The target is a rubrerythrin family protein: MYYNNKYLNGEAGKSIGCGTLQSDIHLLNDFQNVTKNEIQSYSFYQKLSELTMNNKFKRILLNIQKDEVKHIHWANMILVKLGENKPNVPMEEIPKDFETGIKKAIHDKLETILYYRAIANRATNLNIFIYFMHMAHEEHRHKSCLEYMLYELKTNI

The starting design is a 92-residue minibinder: MSVEDFDELFDVDFEEMLEDVDSTDDLRALFSEQQDEVDEKDDAIARRIVEHGVDEETAIAVEDRFEAFPQEQFDAFQEKNDKVYDAQMARQ

The two are predicted to dock like this:
Amino acid sequence: MYYNNKYLNGEAGKSIGCGTLQSDIHLLNDFQNVTKNEIQSYSFYQKLSELTMNNKFKRILLNIQKDEVKHIHWANMILVKLGENKPNVPMEEIPKDFETGIKKAIHDKLETILYYRAIANRATNLNIFIYFMHMAHEEHRHKSCLEYMLYELKTNI
Amino acid sequence: MSVEDFDELFDVDFEEMLEDVDSTDDLRALFSEQQDEVDEKDDAIARRIVEHGVDEETAIAVEDRFEAFPQEQFDAFQEKNDKVYDAQMARQ
């Protein structure tokens, strides 16, 4: 089920565009960092999915990647509302092998969960707060899925 | 384990929970508490799968229900936030 992003567009814009988004301009650098990190994460999960022949693992990783697209869209819409351009994002990281990639992914998800909750806690706009708390939840779910995959990989299930 | 062994994790009535909320501060605090509970549900699901094992069909079914629940929560809180905000603007 795909998430409807109406709260950042048009008719939900009164929740974002009622002047309350400008109260969070102090988070601009964080919104840019989120966009950058989510774009890099998209590329990472694409590459990681190509490192396994297990179709179940591949499906799970591509579903995580689909959520990354939602996160990119949400963060970019915030930047557009603030009059900013999408950040320039260098392509950096290719996992050495599948297990190493999964372990890195778990670590990165934990850092991202903490970061998104910190952004939410500093937001004065309630919709920004709710949005980043929701993204942190999705990141937590991703971490749980990756931990399950690592368990299966190490126990040859 | 079967899907039914996870059912209690999703038994939340958001309409009742939000009925008497009338300020953005209270709504923020309540949402934060609920997200902590949802995160705990994620951990419980993963732990049960690891400890007890489930077949792939059961894991997919639980995942599908789990994906719908956070979206329902998000939608309910956003709708309530819009109502509280509109009421504040009407008073000016």

All structures and binding outcomes here are computational predictions, and none has been measured.

## Trial 1: Positions 35, 43 and 74

Q35F, D43Q and F74V together are predicted to be strongly damaging, so the starting design remains the incumbent, the best so far. There, binder Q35 hydrogen-bonds to the backbone of target M133, D43 bonds to target H140, and F74 nestles among target Y3, I130, Y131 and H134. Valine may be too small to replace that ring, but the variant cannot be placed reliably on the target.

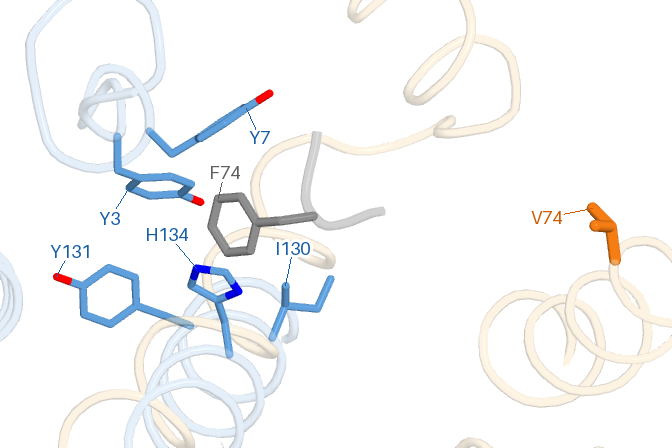
F74V overlaid on the earlier pose, with the old side chain gray, the new one orange, and target residues including Y3, I130 and H134 blue. In every panel, a dashed line is a polar contact in that particular model; the text follows the consensus of the predictions, so the two can differ.

## Trial 2: Positions 27, 35 and 56

Combining L27M, Q35L and E56P is predicted to be damaging. The original residues touch target L126, M133 and K56, respectively, while the new contacts are uncertain. Leucine cannot make glutamine's side-chain hydrogen bond, and proline may disturb the binder's fourth helix, though neither effect is isolated.

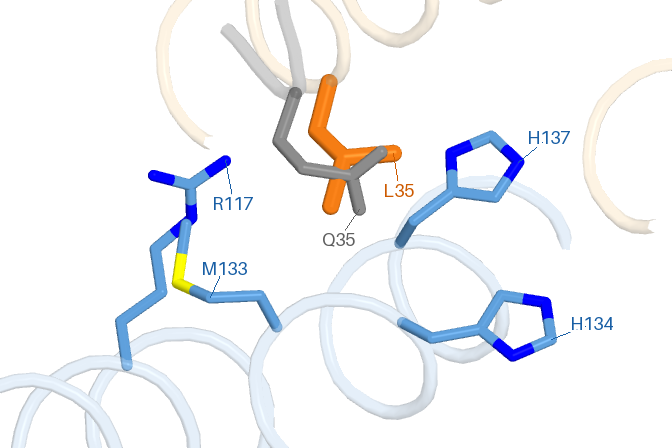
Q35L near target M133, H134 and H137.

## Trial 3: Positions 50, 66 and 85

V50L, F66E and Y85V are predicted to do severe damage, and no dependable binding arrangement emerges. In the incumbent, V50 rests on target Y151, Y85 rests on target C18, and F66 grazes target H137 and R141. Removing two aromatic rings could cost packing at the interface or within the binder.

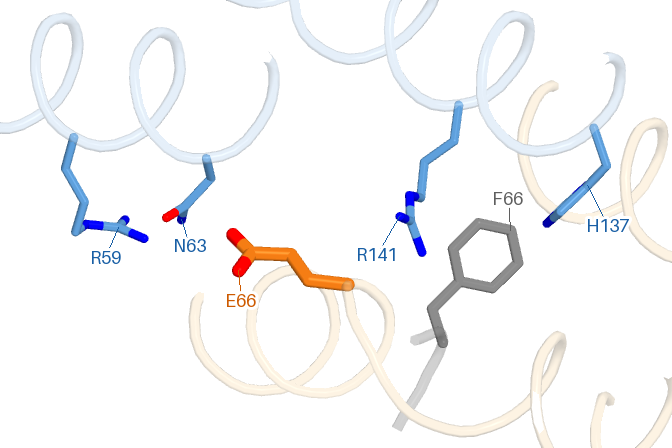
F66E overlaid on the earlier pose, near target H137 and R141.

## Trial 4: Positions 32, 35 and 39

S32A, Q35M and D39S are predicted to be tolerated, but bring no clear gain and are not kept. Binder position 32 remains peripheral, while M35 trades glutamine's contacts with target M133 for packing against target H137. S39 keeps a hydrogen bond to that histidine but loses the salt bridge to target R117. A new bridge between binder E67 and target K70 may compensate.

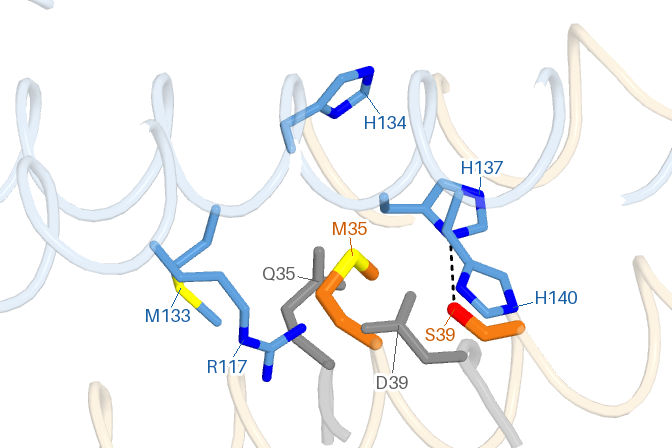
D39S and Q35M with target R117, M133, H137 and H140.

## Trial 5: Positions 49, 56 and 71

The prediction for I49V, E56N and Q71M is neutral, and the incumbent stays. V49 loses touch with target Y148 and N56 with target K56, while M71 lies against target Y3 as glutamine did. The two lost contacts appear dispensable in this combination.

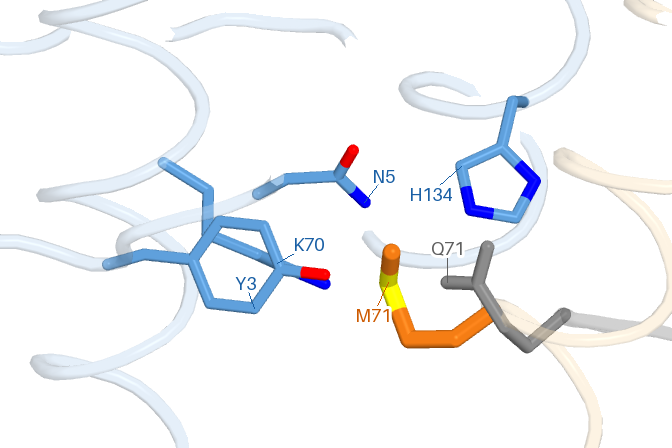
Q71M near target Y3, K70 and H134.

## Trial 6: Positions 28, 56 and 75

R28G, E56D and D75Y are predicted to be damaging, leaving the binder's placement unresolved. Binder R28 normally hydrogen-bonds to the backbone of target A123 and lies across target L126 and F129. Glycine has no side chain to do this and tends to destabilize helices, making it a plausible cause. By comparison, E56 only leans on target K56, and D75 has no consistent target partner.

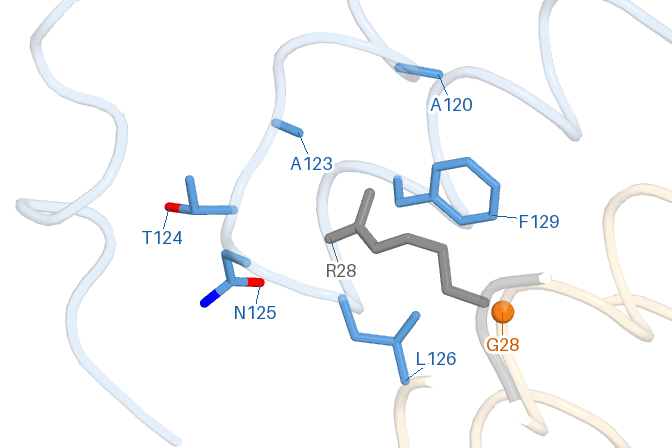
R28G beside target A123, L126 and F129.

## Trial 7: Positions 31 and 71

F31I with Q71N is predicted to be highly advantageous, and this variant becomes the incumbent. I31 keeps phenylalanine's contacts with target F129 and I130 but releases M133. N71 exchanges packing against target Y3 for a hydrogen bond to target H134.

Elsewhere, binder F77 reaches target I130, and binder D42 switches its hydrogen bond from target H137 to S144. The smaller side chains may let the helices settle more snugly, but the two substitutions cannot be credited separately.

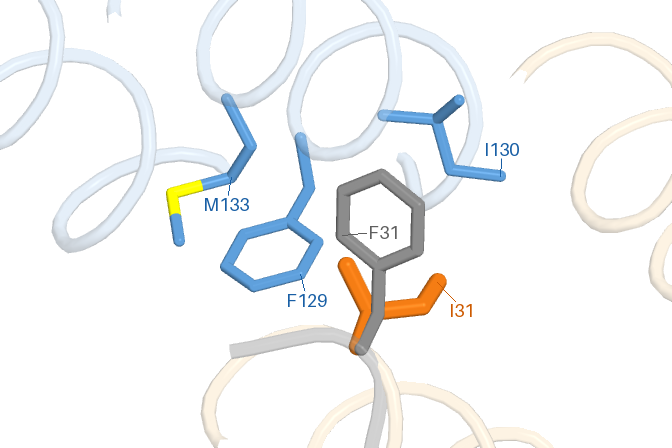
F31I with target F129, I130 and M133.

## Trial 8: Positions 35, 38 and 67

Adding Q35V, V38L and E67K is predicted to be advantageous, and all three carry forward. V35 gives up the backbone hydrogen bond to target M133 but still packs there, a reasonable pairing of nonpolar side chains. L38 maintains the contact with target H137.

Binder E67 sat near the similarly negative target D67, whereas K67 lies against target R141, another like charge. Binder F74 also gains target M133 while losing target W74 and Y131. These mixed changes do not single out a cause.

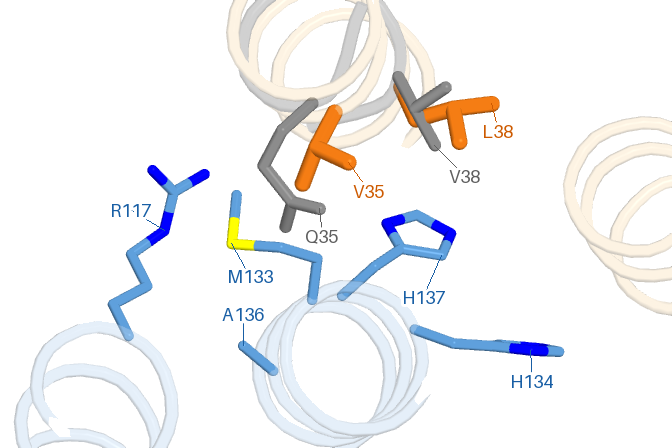
Q35V and V38L near target M133 and H137.

## Trial 9: Positions 46 and 56

A46M and E56D are predicted to be tolerated, without displacing the incumbent. M46 reaches target S144 and Y148, where alanine made no lasting contact, while the shorter D56 loses glutamate's salt bridge to target R59. The gain and loss may cancel, or both may matter little.

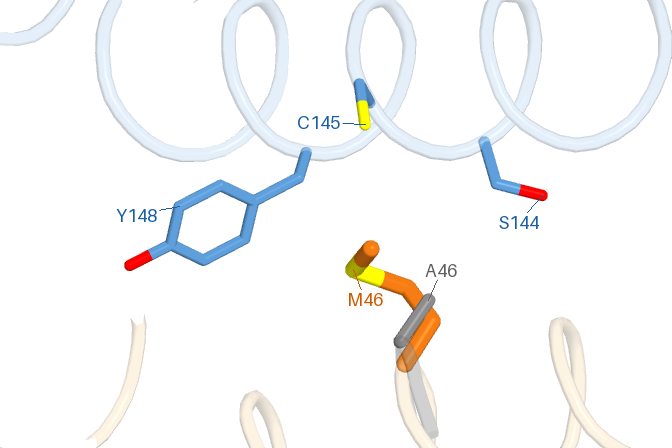
A46M beside target S144, C145 and Y148.

## Trial 10: Positions 28, 63 and 81

Heavy damage is predicted for R28D, E63Q and N81A, with no trustworthy model of the complex. Aspartate lacks the reach and hydrogen-bond donors that R28 offers the backbone of target A120 and A123. Q63 lacks the charge for a salt bridge with target R59, and A81 offers less surface to target L126. Any of these could contribute.

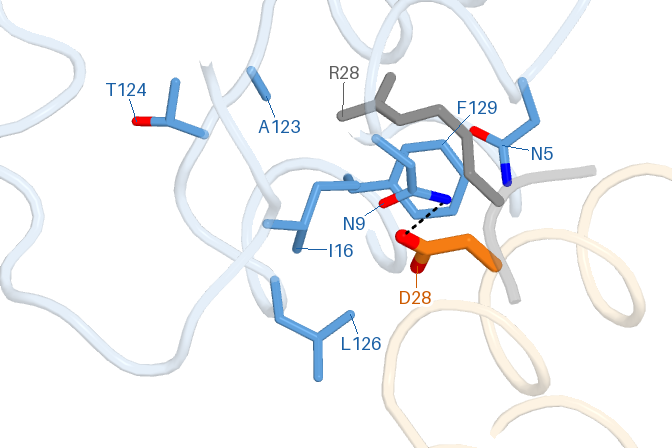
R28D with target A123, L126 and F129.

## Trial 11: Positions 39, 66 and 78

D39E, F66E and Q78M are predicted to be very damaging, and the binder sits differently. E39 retains the salt bridge to target R117 but loses hydrogen bonds to target H137 and H140. E66 loses phenylalanine's packing against target R141, and M78 loses glutamine's contacts with target N127 and I130. Placing an acid near an arginine, as at position 66, does not guarantee a salt bridge.

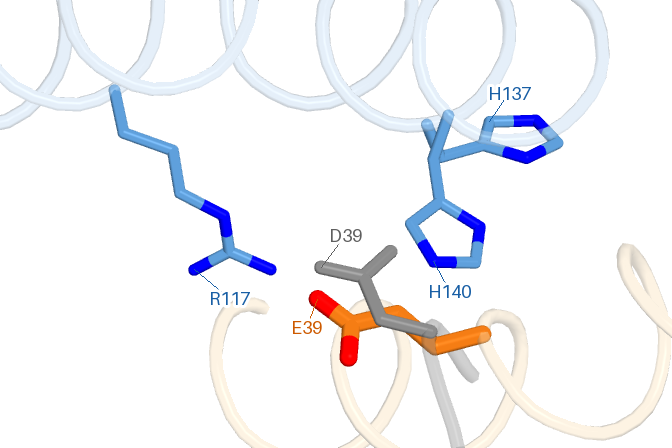
D39E with target R117, H137 and H140.

## Trial 12: Positions 35 and 38

The pair V35I and L38F is predicted to be strongly damaging. I35 keeps target M133 and adds target H137, which F38 also touches. The hydrogen bond to target N127 passes from binder Q78 to N81. Crowding around H137 is possible, but the contacts do not explain so large a decline.

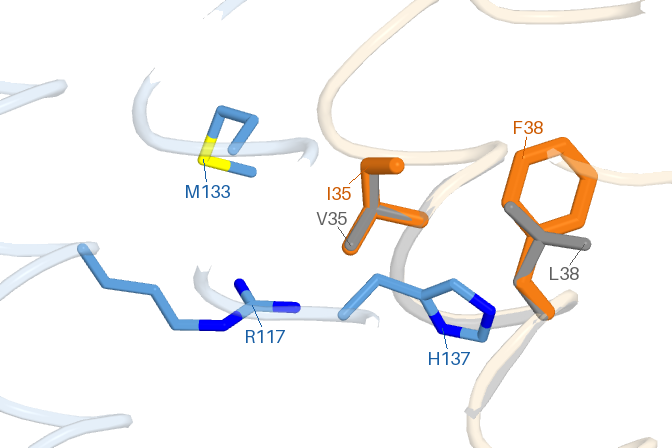
V35I and L38F near target M133 and H137.

## Trial 13: Positions 74 and 81

With F74E and N81E, the predicted effect is severely damaging. Binder F74 covers target I130, M133, H134 and H137; E74 keeps only I130 and H134 of these and hydrogen-bonds to target Y7. E81 still touches target L126, but binder T24 and L27 no longer do. This largely nonpolar surface probably accommodates added charge poorly.

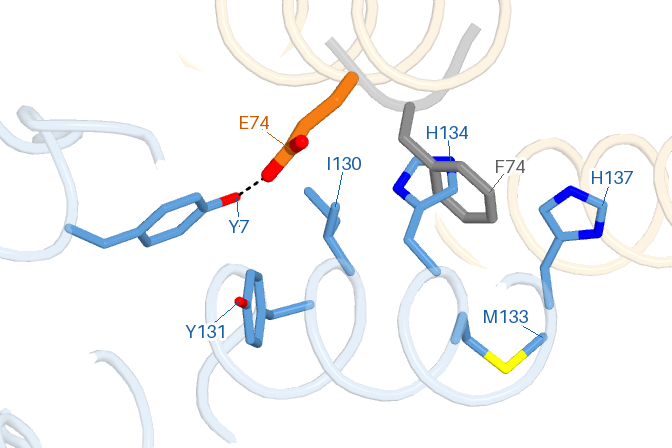
F74E among target Y7, I130, M133 and H134.

## Trial 14: Positions 2 and 42

S2T and D42A are predicted to be advantageous and join the incumbent. Binder position 2 lies in a loop, with no regular target contact before or after. A42 still touches target R141 but gives up a hydrogen bond to its backbone and packing against target H140.

Binder D43 now packs against that histidine, and binder A46 meets target S144 and Y148, although I49 loses the latter. A small, helix-friendly alanine may allow a closer approach, though it is not tested alone.

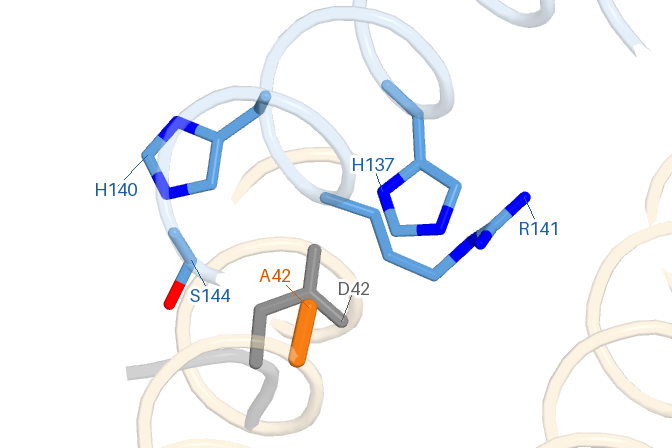
D42A near target H140, R141 and S144.

## Trial 15: Positions 43, 63 and 78

D43H, E63D and Q78T are predicted to be highly damaging. H43 loses aspartate's hydrogen bonds to target H140 and S144, D63 pairs with target R141 instead of R59, and T78 only brushes target I130. Binder A42 and A46 also lose their target packing, suggesting that this end of the third helix lifts away.

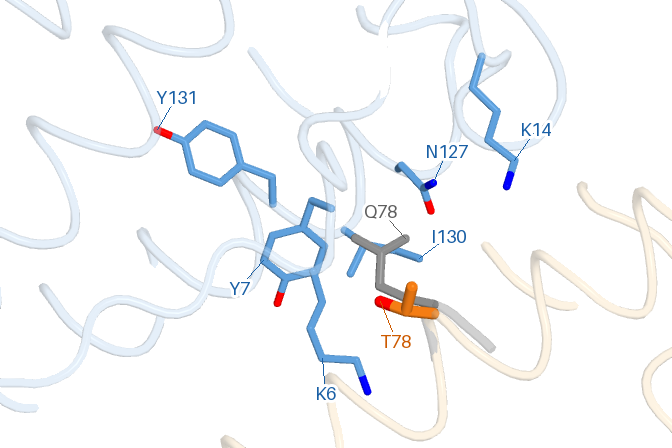
Q78T near target K6, Y7, N127 and I130.

## The resulting design

The best design comes from trial 14 and carries S2T, F31I, Q35V, V38L, D42A, E67K and Q71N. It is predicted to bind far better than the start, with a confidently modelled interface.

Its sequence is: MTVEDFDELFDVDFEEMLEDVDSTDDLRALISEQVDELDEKADAIARRIVEHGVDEETAIAVEDRFKAFPNEQFDAFQEKNDKVYDAQMARQ

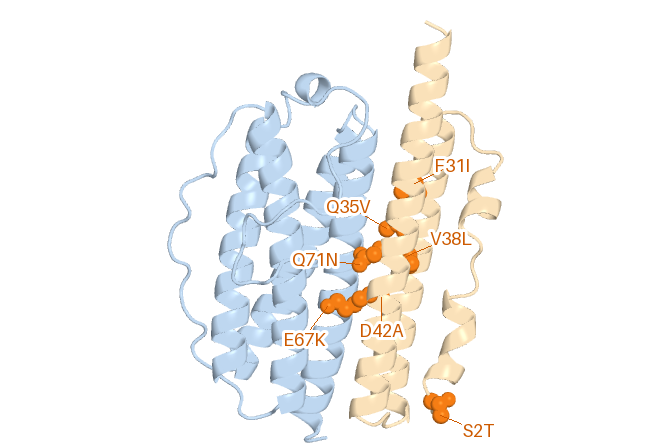
The final complex, with the target pale blue, the binder pale orange and the substituted side chains as orange spheres.

## What this target wants

The predictions favor two helices laying nonpolar surface along target L126, F129, I130, M133 and H137. On the binder, that means aliphatic L27, I31, V35 and L38 alongside aromatic F74 and F77. Alanines at 42 and 46 fit against target R141, S144 and Y148.

The favored polar contacts surround this strip. Binder R28 donates a hydrogen bond to the target backbone, D43 bonds to target H140 and S144, and N71 and N81 bond to target H134 and N127, respectively. Binder acids at 36 and 39 meet target R117, and those at 56 and 63 meet target R59, although the bridges from 39 and 56 can be lost in some combinations.

The predictions disfavor combinations that remove binder R28 or D43, replace the rings at 66 or 74, or enlarge V35 and L38 together. Because every substitution comes with others, these preferences are firmer for the combinations than for any single position.